The starting design is a nanobody that sits on a glycine-rich loop and the neighboring strands of its target, the energy transducer TonB from Nitratidesulfovibrio. All structures here are modeled, so every effect on binding is a prediction rather than a measurement.

Target sequence: AAQPGTQWGGPAGVPGVGAQGTGAPGGAGPFGYAVHDVDVRPAVRRRVAPEYPDPARRTGTQGRVVLRLLVDENGHARHVSVLEATPDGIFDQCALDAVTRWSFTPGRRDGKAVPTWVHLPLRFDLTNR

Starting nanobody: QVQLQESGGGLVQAGGSLRLSCAASGSTSNILYMGWYRQAPGKEREFVAAIDSDGSTWYADSVKGRFTISRDNAKNTVYLQMNSLKPEDTAVYYCAVLVLERVGDPYWGQGTQVTVSS

Modelled complex:
């Protein structure tokens, strides 16, 4: 089964495409803050394990998916998309299906819950279970 | 790169209307949100309205019912119809466009001045 526990922003964080965290406007709205611009980062509150694809399990195929998503001010995932997948097309859909059902604590800035963009890596490995 | 061109600002009496436009050009295939922020002198830039690729819209409480955002996807252009304008709406209005590769760091227009006289 896929392994939960992948950390947000690991030691160096998930690199953004383009310039991240500079000059982004504060305040309300759906655009969201870069994770570097919030005081408190979002965290996973409840996980649902992705369903390991049967063909991948049978062939011993393992992999990794990095999702990009907006954690809104209510802790729900929005605009969930695949940023990277290795191998491509194998774990993409199961990762999307699972993470859309997760719940999060929202990011916070100046004491207020704010929409926050995150990159969420997921590993798919076979642990003899 | 995305370039933004705003137009439609100007001077208007309270109660009047203006329509702002913002055309996006360049690498526009991955736009997630288009919208408007505004900044009055001595104040922080604040959110006004946004529209996403699905057509969902968001408005600041101070403009709900008076402003309408819309989008022409073929032209990559967003419009802000501003009705029942008040002196408090006086600000520089900035177009903002968020693309997939730059989440958290939108592209900004140069701004267009809206002045509402009493």
């Amino acid at each position: 089964a896929a392994q939960p526990g992948t950390q947000w922003g690991g030691p160096a964080g998930v690199p953004g495409v383009g310039a991240q965290g500079t000059g982004a406007p504060g305040g309300a709205g759906p655009f969201g803050y870069a994770v570097h611009d919030v005081d408190v980062r979002p965290a996973v509150r409840r996980r649902v394990a992705p369903e390991y694809p049967d063909p991948a399990r049978r062939t011993g195929t393992q992999g990794r998916v990095v999702l990009r998503l907006l954690v809104d001010e209510n802790g729900h995932a929005r605009h969930v998309s695949v940023l990277e997948a290795t191998p491509d097309g194998i774990f993409d859909q199961c990762a999307l299906d699972a993470v859309t059902r997760w719940s999060f604590t929202p990011g916070r800035r100046d004491g207020k819950a704010v929409p926050t963009w995150v990159h969420l890596p997921l590993r798919f490995d076979l642990t003899n279970r | 790169q995305v370039q933004l061109q705003e137009s439609g600002g100007g001077l208007v009496q309270a109660g009047g209307s203006l329509r702002l436009s913002c055309a996006a050009s360049g690498s526009t295939s991955n736009i997630l949100y288009m919208g408007w922020y505004r900044q009055a002198p001595g104040k922080e830039r604040e959110f006004v309205a946004a529209i996403d690729s699905d057509g969902s819209t968001w408005y600041a409480d101070s403009v709900k019912g008076r402003f309408t955002i819309s989008r022409d996807n073929a032209k990559n252009t967003v419009y802000l119809q501003m009705n029942s304008l008040k002196p408090e709406d006086t600000a520089v209005y900035y177009c903002a466009v968020l693309v997939l590769e730059r989440v958290g760091d939108p592209y900004w227009g140069q701004g267009t001045q809206v002045t509402v006289s009493s």

Numbering runs sequentially along each chain, not by an antibody scheme. Target F31 is surrounded by binder Y33, Y37, A50, A96, L98 and P106, while target P30 meets binder Y33, F47, A50 and W58. On the strands, binder L32, L98 and V103 lie against target W117, and binder L100 and V103 against target R68. Each trial alters the baseline, meaning the best design so far.

Trial 1. Binder L32, in CDR1, rests against target W117. What does L32->I do?

Prediction: The variant ranks higher and becomes the baseline. I32 keeps W117 and also reaches target H79, so branching closer to the backbone probably fits this spot better.

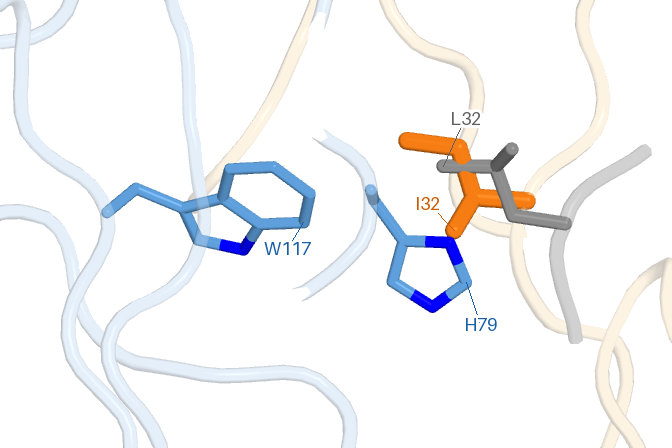
L32->I near target H79 and W117, with the old side chain gray, the new one orange and target residues blue. Throughout, dashed lines are the polar contacts of just the one model drawn; a bond that most other predictions lack is treated as absent in the text.

Trial 2. A96, at the base of CDR3, contacts target F31. How does A96->W fare?

Prediction: It is predicted to bind far worse, and no reliable pose emerges. The space beside F31 likely accepts a methyl group but not an indole.

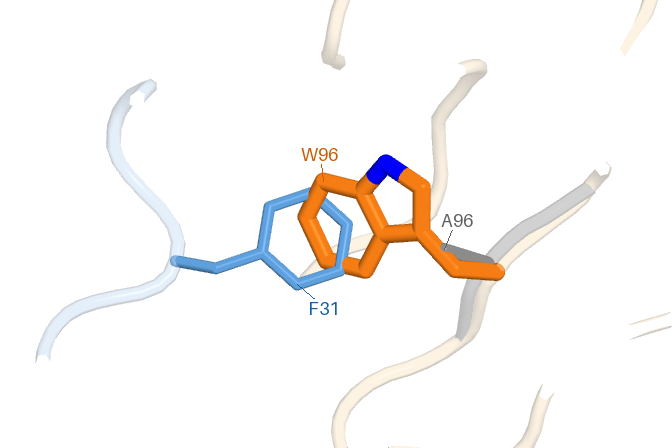
A96->W, laid onto the earlier pose, beside target F31.

Trial 3. V97 in CDR3 only grazes target F31. What follows from V97->G?

Prediction: The change is computed to be strongly unfavorable, leaving the binding mode uncertain. So faint a contact does not explain this; glycine may loosen the base of CDR3.

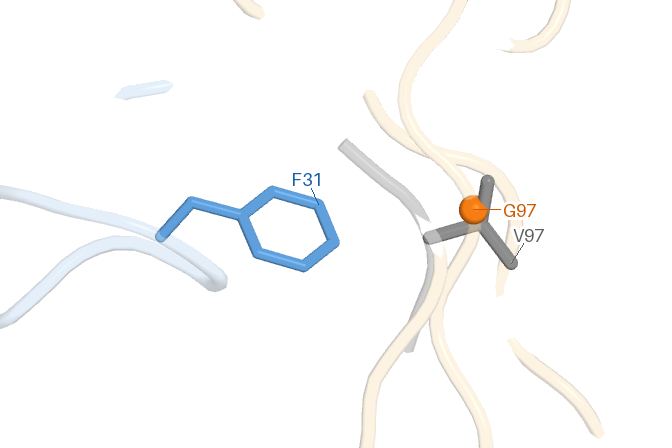
V97->G next to target F31.

Trial 4. In the baseline, D52 in CDR2 forms a salt bridge with target R78, and P106 in CDR3 leans on target F31. What about D52->T with P106->M?

Prediction: This pair ranks far lower and cannot be placed with confidence. Losing the charge, losing proline's rigidity, or both could be responsible.

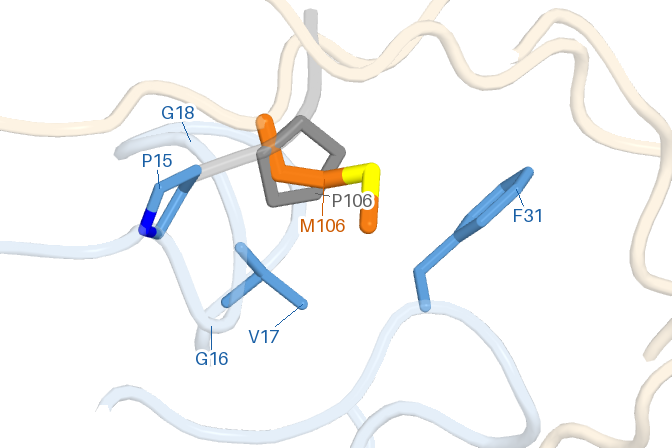
P106->M with target P15, G16, V17, G18 and F31.

Trial 5. What if that same proline against target F31 is changed alone, as P106->Y?

Prediction: The design badly underperforms in silico, with no dependable pose. A compact ring that restrains the backbone may suit this site better than a long side chain.

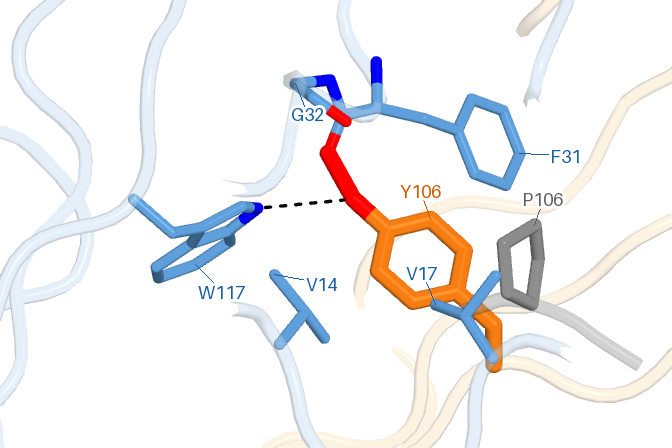
P106->Y among target V14, V17, F31, G32 and W117.

Trial 6. In CDR3, L98 touches target F31 and W117, while L100 lies along target R68 and hydrogen-bonds to it through the backbone. How do L98->V and L100->Q fare together?

Prediction: They are far inferior by the score. V98 keeps F31 but loses W117, and Q100 keeps the backbone bond but loses its packing against R68. Reduced nonpolar contact is the likely cost, though neither change is isolated.

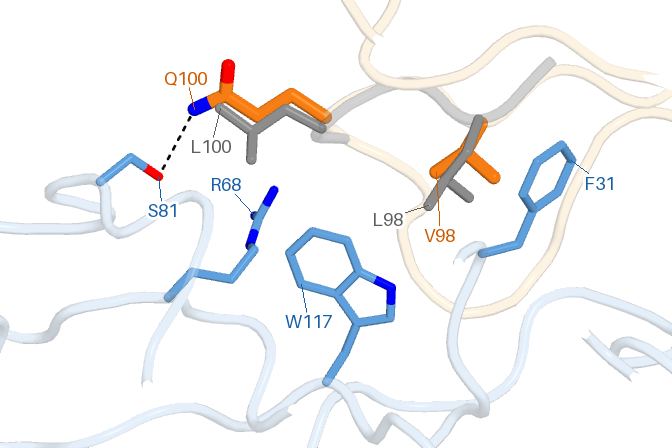
L98->V and L100->Q with target F31, R68, S81 and W117.

Trial 7. Binder Y33 in CDR1 contacts target P30, F31 and H79, with hydrogen bonds to H79 and the P30 backbone. W58 in CDR2 covers target P30 and R78. What comes of Y33->H plus W58->V?

Prediction: The variant is predicted to bind much worse, and its position is unresolved. Both side chains shrink, which plausibly leaves P30 poorly covered.

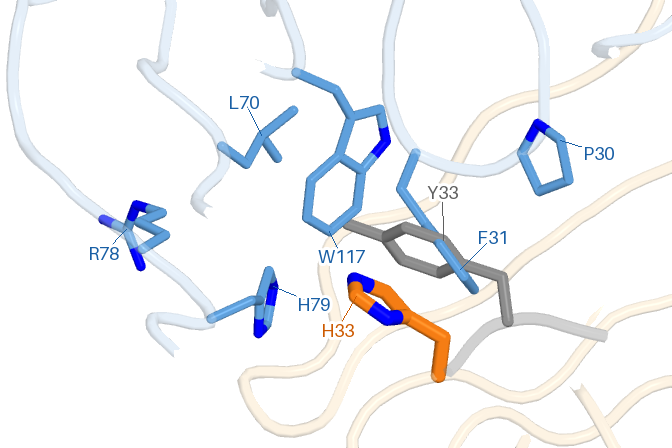
Y33->H amid target P30, F31, L70, R78, H79 and W117.

Trial 8. In CDR3, E101 brushes target R68 and D105 brushes target V14. What happens with E101->V and D105->L?

Prediction: The design ranks far lower and finds no convincing pose. These marginal contacts offer little explanation; the acidic groups may matter for loop shape or for longer-range attraction to R68.

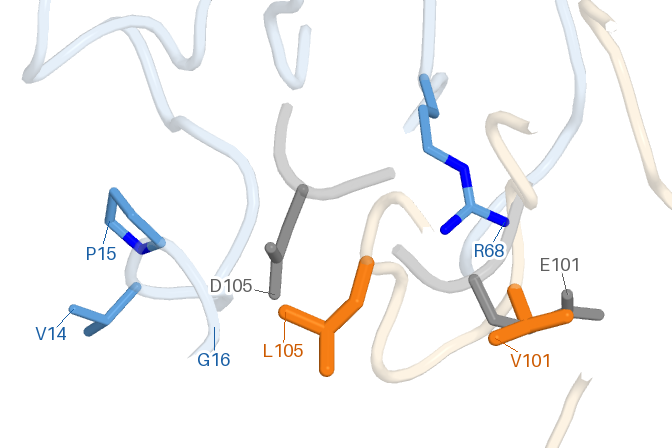
E101->V and D105->L, laid onto the earlier pose, near target V14, P15, G16 and R68.

Trial 9. Take binder Y33 again, against target P30, F31 and H79, and binder D105, at the edge of target V14. What do Y33->K and D105->Q give?

Prediction: Together they are computed to be highly unfavorable, without a trustworthy pose. Lysine would put a charge where a ring meets largely nonpolar surface, though the change at 105 may contribute too.

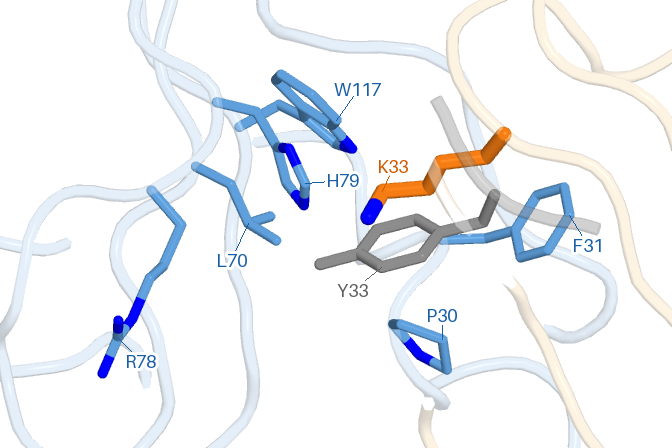
Y33->K facing target P30, F31, L70, R78, H79 and W117.

Trial 10. Back at binder A96, next to target F31, where does A96->Y land?

Prediction: It is far inferior by the score, and the complex is poorly defined. As with tryptophan, a large ring probably crowds the space that F31 occupies.

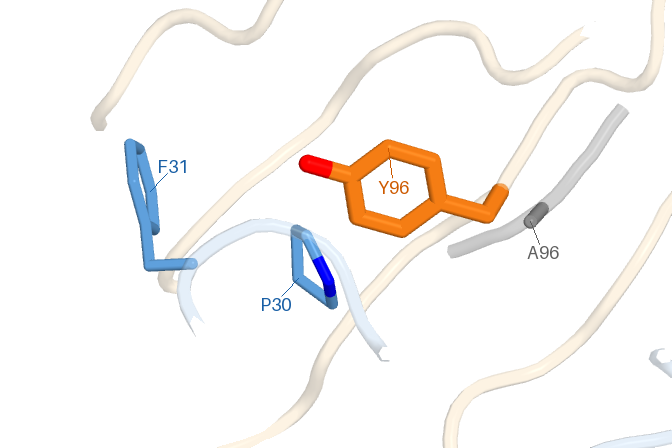
A96->Y beside target P30 and F31.

Trial 11. Binder Y33 has its ring against target P30, F31 and H79, and hydrogen-bonds to H79 and the P30 backbone. What does removing its hydroxyl, Y33->F, do?

Prediction: This variant outperforms the baseline in silico, so F33 is carried forward with I32. The pose shifts, and F33 gives up the hydrogen bonds, keeps the ring contacts and adds target L70. Binder D52 now hydrogen-bonds to H79, while binder A50 loses touch with F31. A purely nonpolar ring may settle better here, with D52 taking over the polar role.

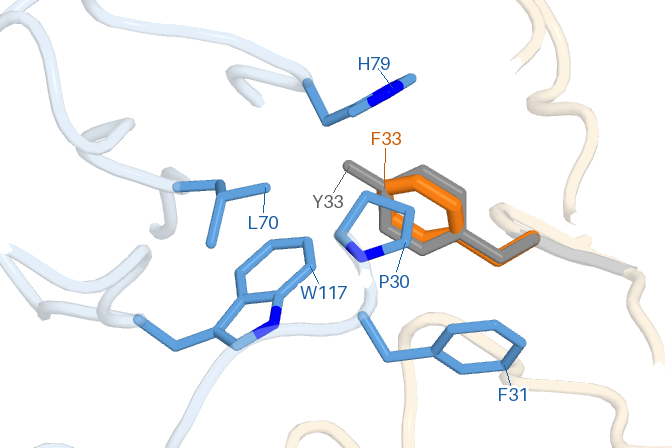
Y33->F, with the old binder laid onto the new pose, among target P30, F31, L70, H79 and W117.

Trial 12. In CDR1, I32 meets target H79 and W117, and F33 meets target P30, F31, L70 and H79. How about I32->W with F33->L?

Prediction: Much worse binding is predicted, and no clear pose forms. Tryptophan may be too bulky, or leucine a poor stand-in for a flat ring.

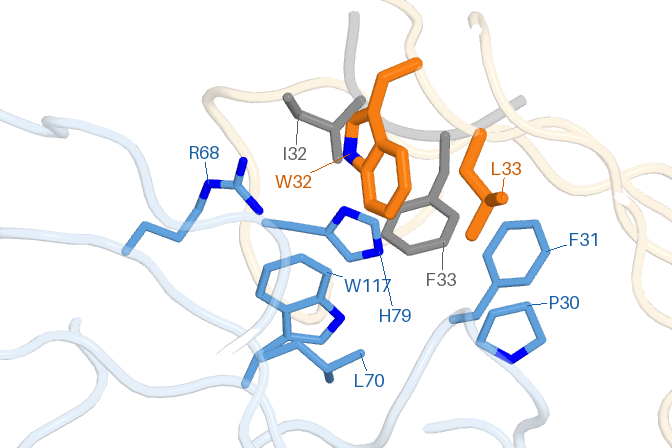
I32->W and F33->L with target P30, F31, R68, L70, H79 and W117.

Trial 13. Suppose only binder F33 changes, from its place against target P30, F31, L70 and H79. What does F33->S yield?

Prediction: It ranks far lower. S33 retains P30 and F31 but loses L70 and H79. In the shifted pose, binder A50 regains target F31, binder D54 forms a salt bridge with target R78, and binder W58 reaches target G29, while binder F47 leaves P30. These gains apparently cannot replace the ring's packing.

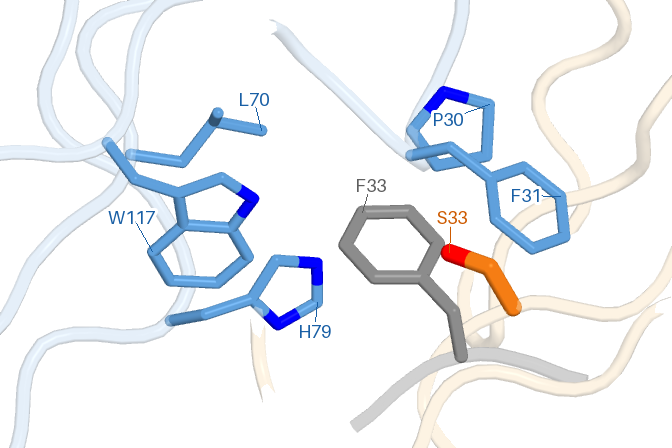
F33->S near target P30, F31, L70, H79 and W117.

Trial 14. Binder F33 sits on that same patch, and G35, also in CDR1, lightly touches target F31. What is the effect of F33->T with G35->A?

Prediction: The pair underperforms heavily in silico and has no reliable placement. Losing the ring could suffice, as serine suggests, so the effect of the added methyl at 35 is unknown.

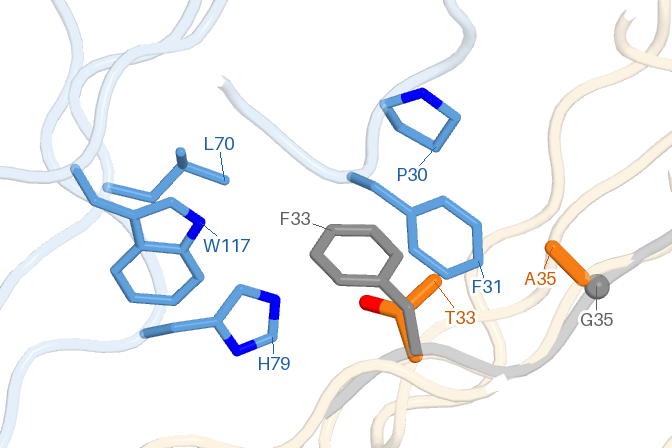
F33->T and G35->A, laid onto the earlier pose, with target P30, F31, L70, H79 and W117.

Trial 15. Binder D52 now touches and hydrogen-bonds to target H79, and binder A96 still abuts target F31. What do D52->E and A96->P bring?

Prediction: The combination is computed to be very unfavorable, and the pose is uncertain. Glutamate may overreach H79, or proline may distort the strand leading into CDR3.

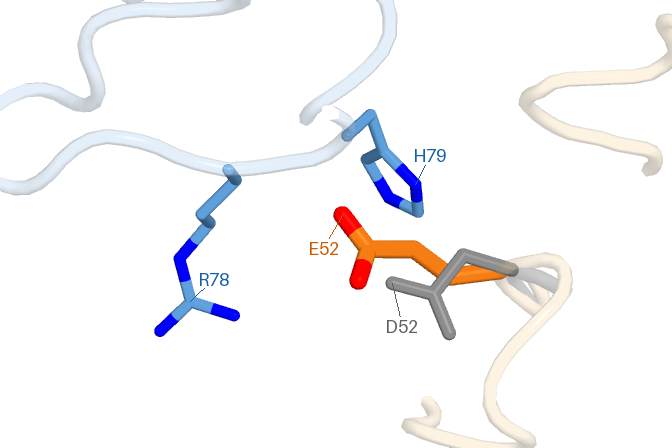
D52->E, laid onto the earlier pose, near target R78 and H79.

Trial 16. From those same contacts with target H79 and F31, what if D52->S accompanies A96->P?

Prediction: This too ranks far lower, with no settled pose. The shared proline is a natural suspect, but both variants also lose D52, so the cause stays open.

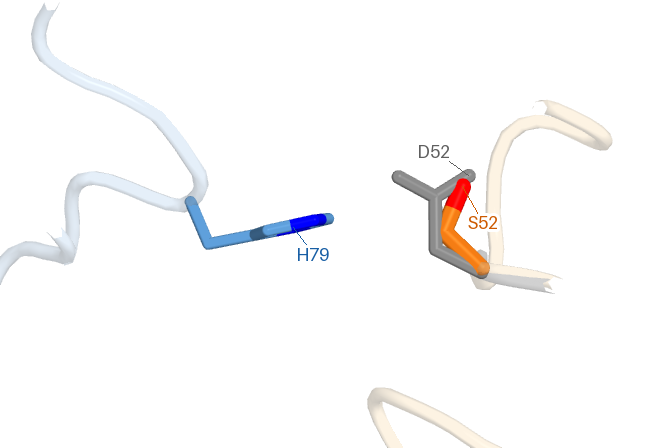
D52->S, laid onto the earlier pose, beside target H79.

Trial 17. In CDR3, L100 rests on target R68, and G104 skims target Q20, G32, A34 and W117. How do L100->E and G104->P fare?

Prediction: The variant is predicted to bind better, and both changes are kept. E100 makes a salt bridge and a backbone hydrogen bond with R68, while P104 nestles against A34 and W117. Charge pairing and a stiffer, better-packed loop are both plausible reasons, and this trial cannot separate them.

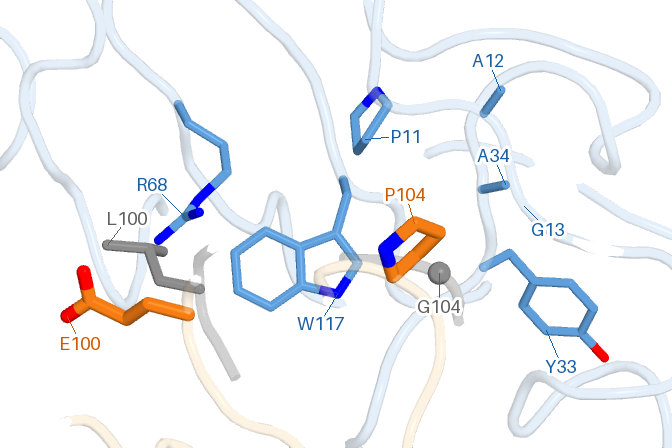
L100->E and G104->P with target P11, A12, G13, Y33, A34, R68 and W117.

The best design overall carries L32->I, Y33->F, L100->E and G104->P. It ranks far higher than the start, and its interface is modeled with confidence.

Final sequence: QVQLQESGGGLVQAGGSLRLSCAASGSTSNIIFMGWYRQAPGKEREFVAAIDSDGSTWYADSVKGRFTISRDNAKNTVYLQMNSLKPEDTAVYYCAVLVEERVPDPYWGQGTQVTVSS

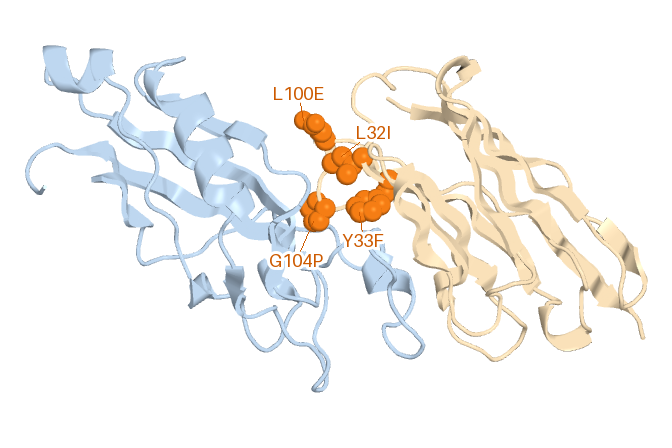
The whole final complex, with the target pale blue, the binder pale orange and side chains that differ from the start as orange spheres.

So what does this target want from a binder? The predictions favor a close, mostly nonpolar fit around target P30 and F31, built from binder aromatics F33, Y37, F47 and W58, small A50 and A96, and L98 and P106. At binder position 33 they prefer phenylalanine to tyrosine, with binder D52 supplying a hydrogen bond to target H79. Around target W117 they favor aliphatic side chains, as in binder I32, L98 and V103. An acidic binder E100 facing target R68 is favored in combination with binder P104.

The clearest things to avoid, each computed to be unfavorable alone, are large rings at binder position 96, glycine at 97, tyrosine at 106 and serine at 33. With less certainty, because the changes come in pairs, the predictions also argue against other replacements for the ring at 33, shortening W58 or L98, replacing D52, and removing the charges of E101 and D105.